The target is a recombinase from Eubacteriales.

Target sequence: MKKQKSILQNQSKKQCYLCMVLYGDYSYKYVEDHHIFFGTSNRKNSEKHGFKVNLCLGHHRESNEAVHNNRETDLLLKKMCQEEYEKTHTRQEFVQIIGKSYLGGEFVRT

Starting minibinder sequence: SLKRRIKRVKKQIKIIYKRKKRSLKKLLKNIKNMDPEDLIKSIKTYLRHKEQYEILKKVLRILKSQ

Structure prediction before any mutation:
């Protein structure tokens, strides 16, 4: 299956998304592809809909701020992603893809 | 900490806002004297800073909502 383009960044540039948005660091560095929504089904849906970003090792898995080690970091990415998708889609469409909403209390259940 | 992240993002917003303003001012001051290649580069620089500014404002809003 052809790799889908990220809705959040141009991934051909080897920049860490969280370095850019949290630290203003636009330098090129080693990055890994991070699918924002976890699970077998949601990893596939994340690829299909471009819910993914490049992350450096420190933001992906190797520090206390990394998405895999920090709930606030993980939730930031999920909320940023959902808001971007909802510029051109409904919240109901997002919930049908991912199974829950990370924005607003009224859309918590699936 | 969330307060520390908010403070850092606010600092980055100030920096990128200044870059956005400076790139627009440079574009407008020199627009009559640029060849087409330099004009394209100047417009791209401004648009890049504008996009970065808008992303950071969104990040700040989300962090404040947590």
């Amino acid at each position: 299956m052809k790799k889908q383009k990220s809705i959040l960044q141009n991934q051909s540039k080897k920049q860490c998304y969280l370095c850019m948005v949290l630290y203003g660091d636009y330098s090129y560095k080693y990055v890994e592809d991070h699918h924002i929504f976890f699970g077998t089904s949601n990893r596939k849906n994340s690829e299909k809909h471009g819910f993914k970003v490049n992350l450096c090792l420190g933001h992906h898995r190797e520090s206390n701020e990394a998405v895999h080690n920090n709930r606030e970091t993980d939730l930031l990415l999920k909320k940023m992603c959902q808001e971007e998708y909802e510029k051109t889609h409904t919240r109901q469409e997002f919930v049908q893809i991912i199974g829950k909403s990370y924005l607003g209390g009224e859309f918590v259940r699936t | 900490s969330l307060k520390r992240r908010i403070k850092r993002v606010k600092k980055q917003i100030k920096i990128i806002y200044k870059r956005k303003k400076r790139s627009l001012k440079k574009l407008l001051k020199n627009i009559k004297n640029m060849d087409p290649e330099d004009l394209i580069k100047s417009i791209k620089t401004y648009l890049r800073h504008k996009e970065q500014y808008e992303i950071l404002k969104k990040v700040l809003r989300i962090l404040k909502s947590q």

All structures and changes in binding described here are computed predictions, not measurements.

## Round 1: Q66→M

Problem: The binder's last residue, Q66, only grazes target E72, L75, L76 and K79. What does Q66→M do?

Solution: The modelled interaction gets stronger, and this variant becomes the parent sequence, on which new substitutions are tried. M66 settles against those same residues, probably because its flexible, nonpolar side chain suits the leucines and the carbon stems of the charged residues.

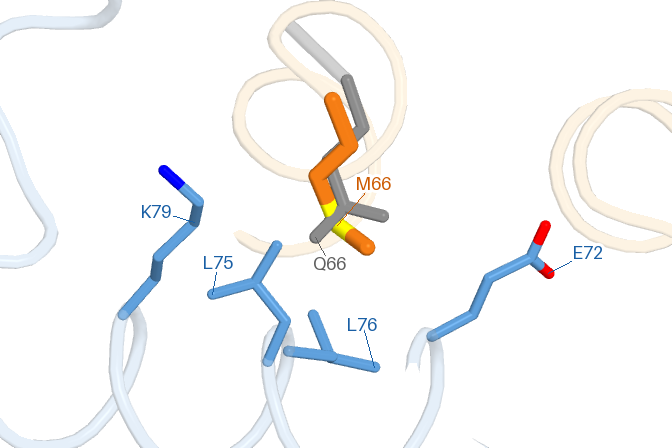
Q66→M beside target E72, L75, L76 and K79, with the old side chain gray, the new one orange and target residues blue. These views use one predicted model apiece and draw its polar contacts as dashes; the description keeps to bonds found in a majority of the models.

## Round 2: Q52→V

Problem: Q52, in the binder's second helix, rests on target Y26. How does Q52→V fare?

Solution: It underperforms badly in silico and is discarded. No reliable bound arrangement emerges. Valine may fit poorly because it branches close to the backbone and offers the tyrosine no polar group.

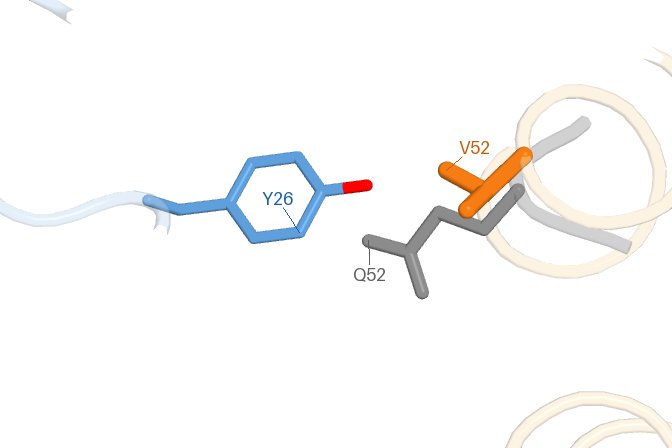
Q52→V near target Y26, overlaid on the parent's pose.

## Round 3: R8→L, R61→M, I62→K

Problem: In the binder's first helix, R8 hydrogen-bonds to target Y23. In its second, R61 forms a salt bridge with target E83, and I62 nestles among target L76, K79, M80 and E83. What follows from R8→L, R61→M and I62→K?

Solution: The variant is expected to be a far weaker binder, so the parent sequence stays. Its placement is uncertain. Removing two polar interactions and putting a charge on a largely nonpolar patch could each contribute.

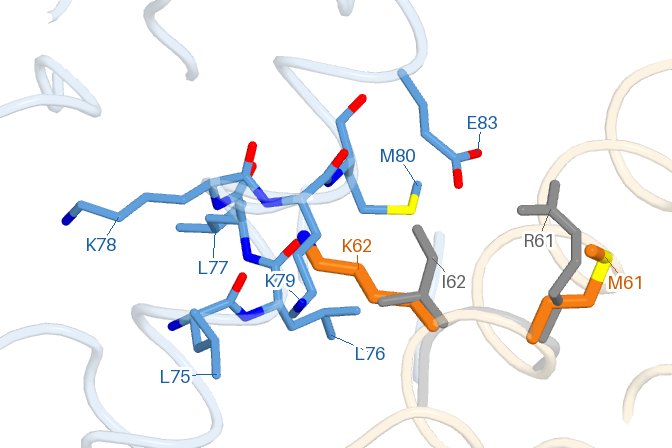
I62→K and R61→M on the parent's pose, near target L76, K79, M80 and E83.

## Round 4: I62→R

Problem: Binder I62 covers target L76 and M80 but also touches acidic E83. What happens with I62→R alone?

Solution: The modelled interaction gets much weaker, and I62 is retained. The binder has no convincing position on the target, suggesting that a possible salt bridge cannot replace nonpolar packing here.

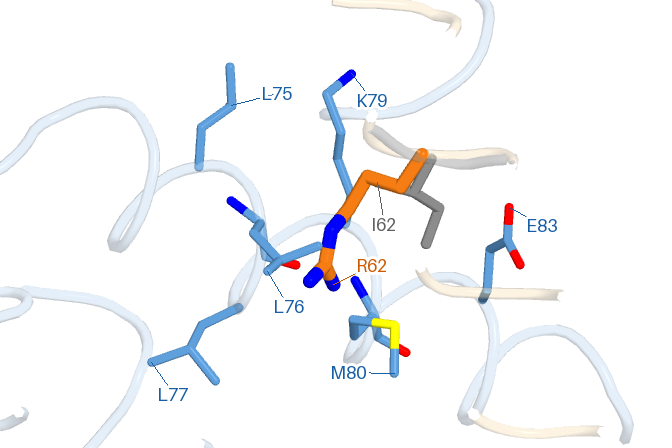
I62→R on the parent's pose, near target L76, K79, M80 and E83.

## Round 5: I55→L, R61→F, I62→T

Problem: Binder I55 touches target V21, while R61 pairs with target E83 and I62 covers the patch around target L76. How do I55→L, R61→F and I62→T compare?

Solution: Together they underperform by a wide margin in silico and are dropped. The new contacts cannot be established. Losing the salt bridge or shrinking residue 62 may be responsible, but the effects are not separable.

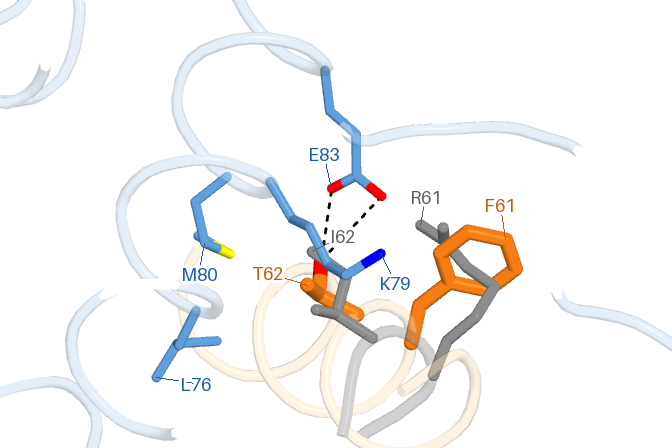
I62→T and R61→F with target L76, K79, M80 and E83.

## Round 6: Q52→N

Problem: Q52→N shortens the binder side chain lying against target Y26 while keeping its amide. Does it matter?

Solution: Predicted binding is about the same, and the parent sequence keeps Q52. N52 both touches and hydrogen-bonds to Y26, and binder L56 meets target V21. Set beside valine, this suggests that the amide matters more than length.

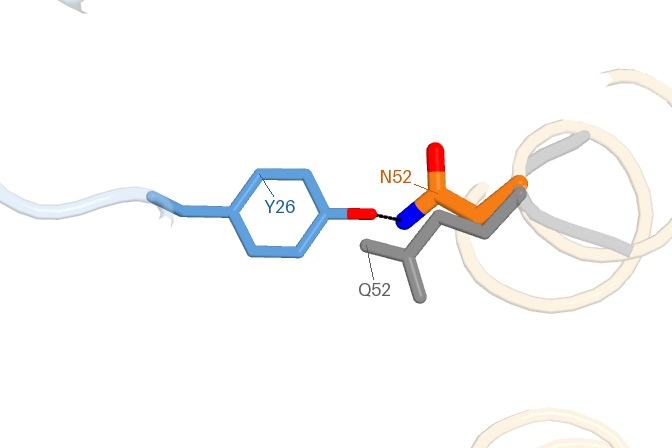
Q52→N beside target Y26.

## Round 7: K58→E, V59→F, S65→Y

Problem: Binder K58 lies on target M80 and pairs with E84, close to the target's like-charged K87. Binder V59 touches target V21 and M80, and S65 brushes target K79. What do K58→E, V59→F and S65→Y do?

Solution: The modelled interaction gets weaker, and none is kept. The binder sits differently, with no lasting target contact from any of the new residues. Phenylalanine may be too large for position 59, though it is not tested alone.

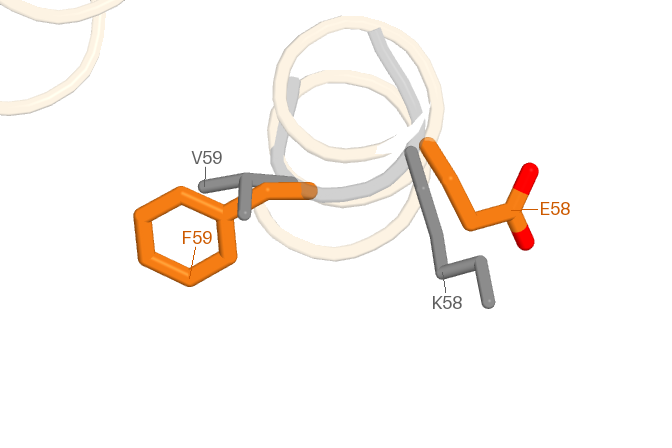
K58→E and V59→F, with the parent binder overlaid on the new pose.

## Round 8: R5→M, K7→R, K58→L

Problem: Binder R5 hydrogen-bonds to target T73, K7 has no steady partner, and K58 sits by target M80, E84 and K87. What is the effect of R5→M, K7→R and K58→L?

Solution: The variant outperforms in silico and becomes the parent sequence. M5 rests on target T73, R7 stays free, and L58 lies against target M80 and E83. Target L76 gains binder V59 but loses M66, and binder I62 leaves target E83. Nonpolar packing and relief of the repulsion from K87 may outweigh the lost polar bonds, but no single substitution can take the credit.

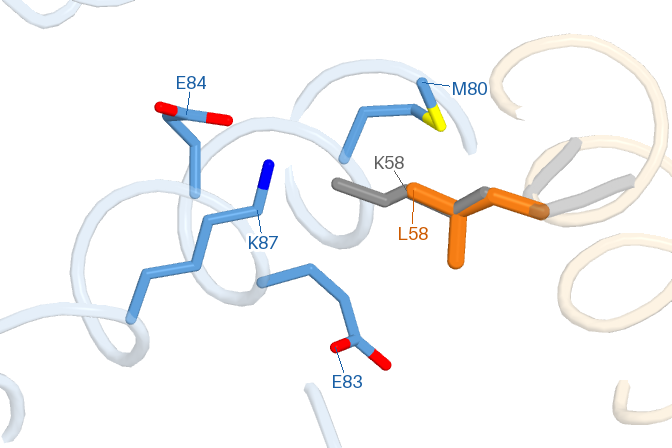
K58→L with target M80, E83, E84 and K87.

## Round 9: S1→R, R8→V, L58→N

Problem: Binder S1 grazes target E72, R8 engages target L22, Y23 and E65, and L58 lies on target M80 and E83. How do S1→R, R8→V and L58→N fare?

Solution: A weaker binder is expected, so the parent sequence stands. R1 skims target N70, V8 keeps only packing against Y23, and N58 hydrogen-bonds to E83. Among other shifts, binder L2 loses a backbone hydrogen bond to target E72. Reduced packing at position 58 is one possible cause.

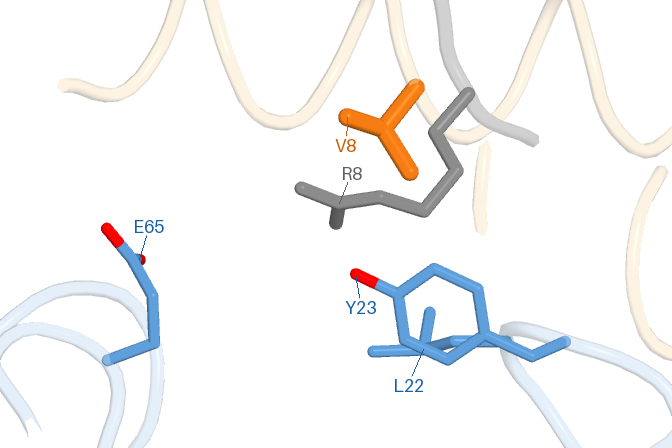
R8→V with target L22, Y23 and E65.

## Round 10: K44→E

Problem: Binder K44, in the second helix, has no steady target contact. Does reversing its charge with K44→E change anything?

Solution: The modelled interaction is essentially unchanged, and K44 stays. Binder Q12 picks up target G24, but E44 also lacks a partner, which likely explains the indifference.

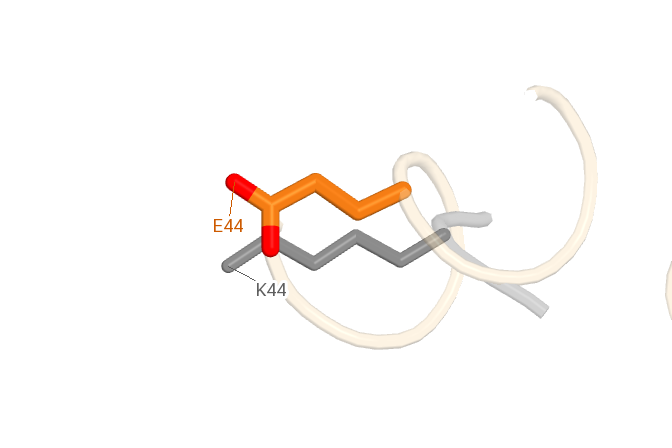
K44→E, with no target residue close enough to draw.

## Round 11: R8→N

Problem: Binder R8 leans on target L22 and Y23, hydrogen-bonds to Y23 and forms a salt bridge with E65. What does R8→N do?

Solution: It performs on a par with the parent sequence in silico and is not adopted. N8 still touches Y23 and hydrogen-bonds to the L22 backbone, which may offset the lost interactions.

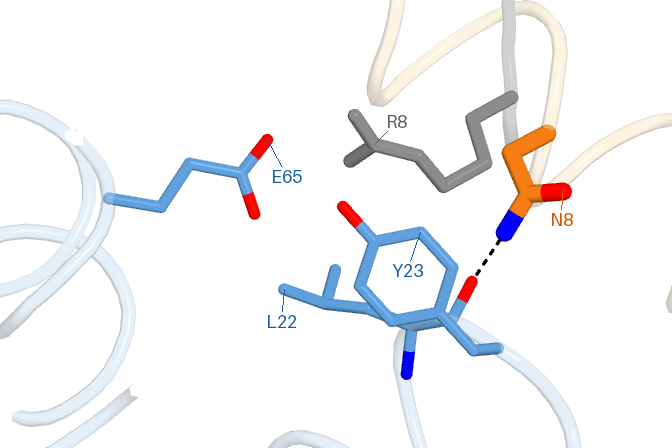
R8→N with target L22, Y23 and E65.

## Round 12: I55→S

Problem: Binder I55 presses against target V21. What happens when I55→S makes it small and polar?

Solution: The variant underperforms in silico, so I55 remains. Serine hardly reaches V21, probably leaving that nonpolar surface poorly covered.

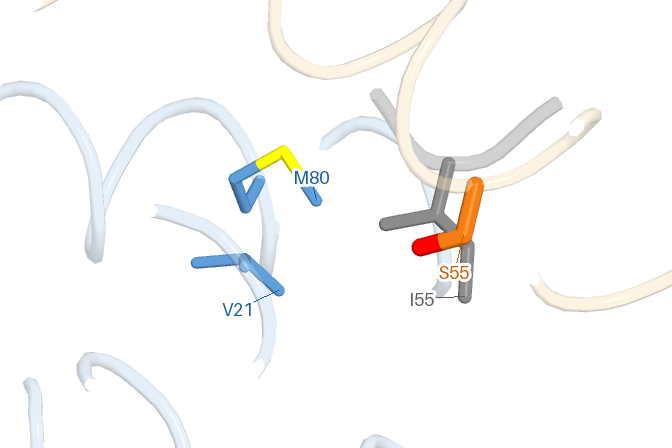
I55→S with target V21 and M80.

## Round 13: V59→A

Problem: Binder V59 sits among target V21, L76 and M80. How does trimming it with V59→A play out?

Solution: This is expected to be a stronger binder, and it becomes the parent sequence. A59 keeps only the M80 contact, while binder Q12 gains target G24. The contacts alone do not explain the gain; alanine may fit a tight space better or stabilize the helix.

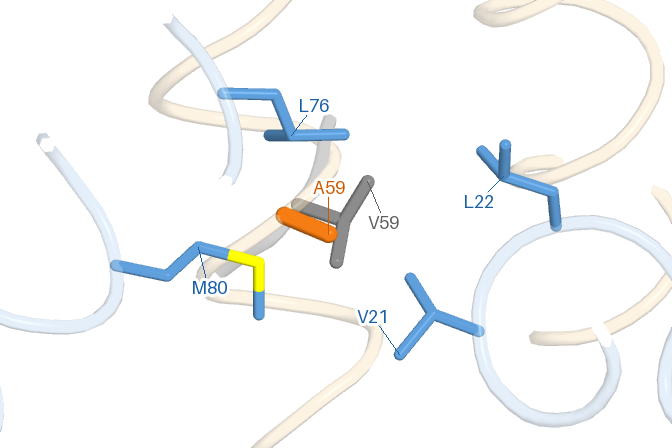
V59→A with target V21, L22, L76 and M80.

## Round 14: L58→R, A59→K, I62→N

Problem: Binder L58 now touches target E83, A59 touches target M80, and I62 covers target L76, K79 and M80. What comes of L58→R, A59→K and I62→N?

Solution: The modelled interaction weakens sharply, and the set is rejected. No dependable complex is predicted, plausibly because charged and polar groups now face the target's nonpolar patch.

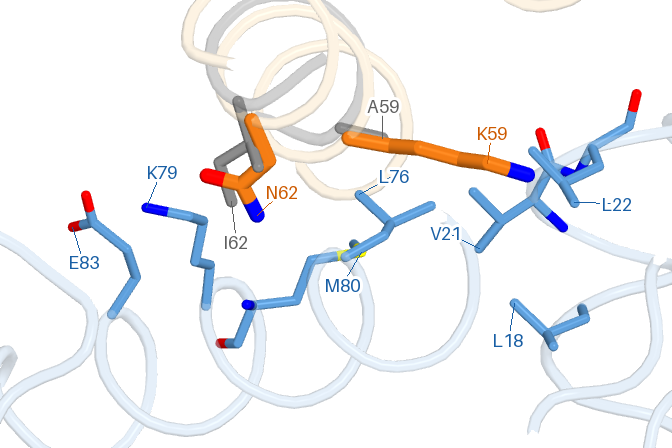
I62→N and A59→K on the parent's pose, near target V21, L76, K79 and M80.

## Round 15: I55→S alongside A59

Problem: In the current parent sequence, I55 only brushes target Y17, V21 and M80. What does I55→S do in this setting?

Solution: It underperforms heavily in silico, and I55 again stays. S55 keeps just a faint contact with M80. Such light contacts do not explain so large a loss, though the bulk of I55 may matter more once nearby position 59 is small.

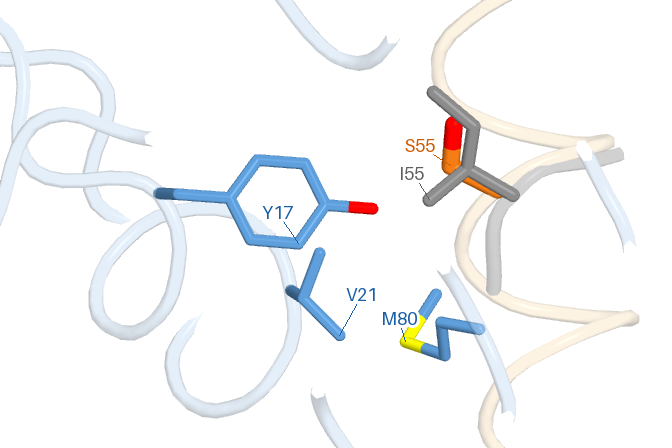
I55→S with target Y17, V21 and M80.

## Round 16: Q12→N, A59→W, M66→R

Problem: Binder Q12 rests on target Y23 and G24, A59 on target M80, and M66 on target E72, L75 and K79. How do Q12→N, A59→W and M66→R fare?

Solution: Far weaker binding is predicted, and the parent sequence is kept. The variant cannot be placed with confidence. Crowding by tryptophan would fit the other results at position 59, although the accompanying substitutions may contribute.

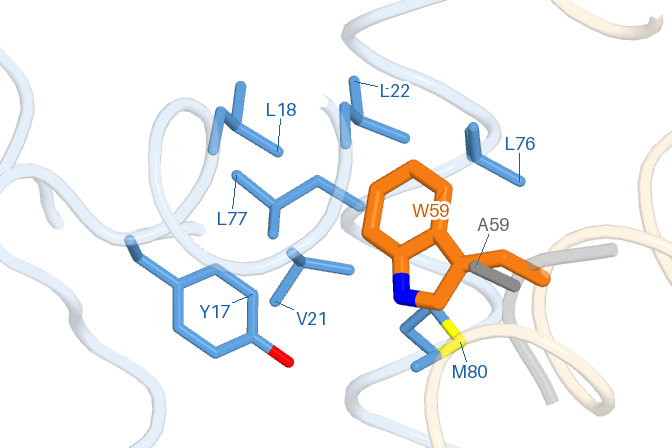
A59→W with target residues including V21, L22, L76 and M80.

## What the predictions favor

The best design comes from round 13 and carries R5→M, K7→R, K58→L, V59→A and Q66→M. It is expected to be a far stronger binder than the starting design, and its interface is predicted with confidence.

Final sequence: SLKRMIRRVKKQIKIIYKRKKRSLKKLLKNIKNMDPEDLIKSIKTYLRHKEQYEILKLALRILKSM

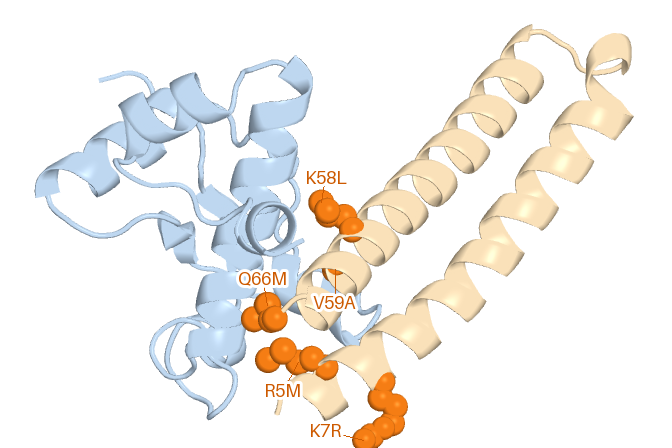
The final complex, with the target pale blue, the binder pale orange and side chains that differ from the start as orange spheres.

The predictions favor a nonpolar face on the binder's second helix, covering target V21, L76 and M80. That face includes isoleucines at 55 and 62, leucines at 56, 58 and 63, and a small residue at 59. Methionine at 66 extends it toward target L75, while M5 on the first helix meets target L22 and T73.

Around this core, polar side chains suit the target: an amide at binder position 52 beside target Y26, a hydrogen-bonding residue at 8 near target Y23, and R61 paired with target E83, though position 61 is never varied alone.

The predictions argue against arginine at 62, serine at 55 and valine at 52. Less directly, the combined substitutions warn against bulky or charged residues at 59 and other polar residues at 62.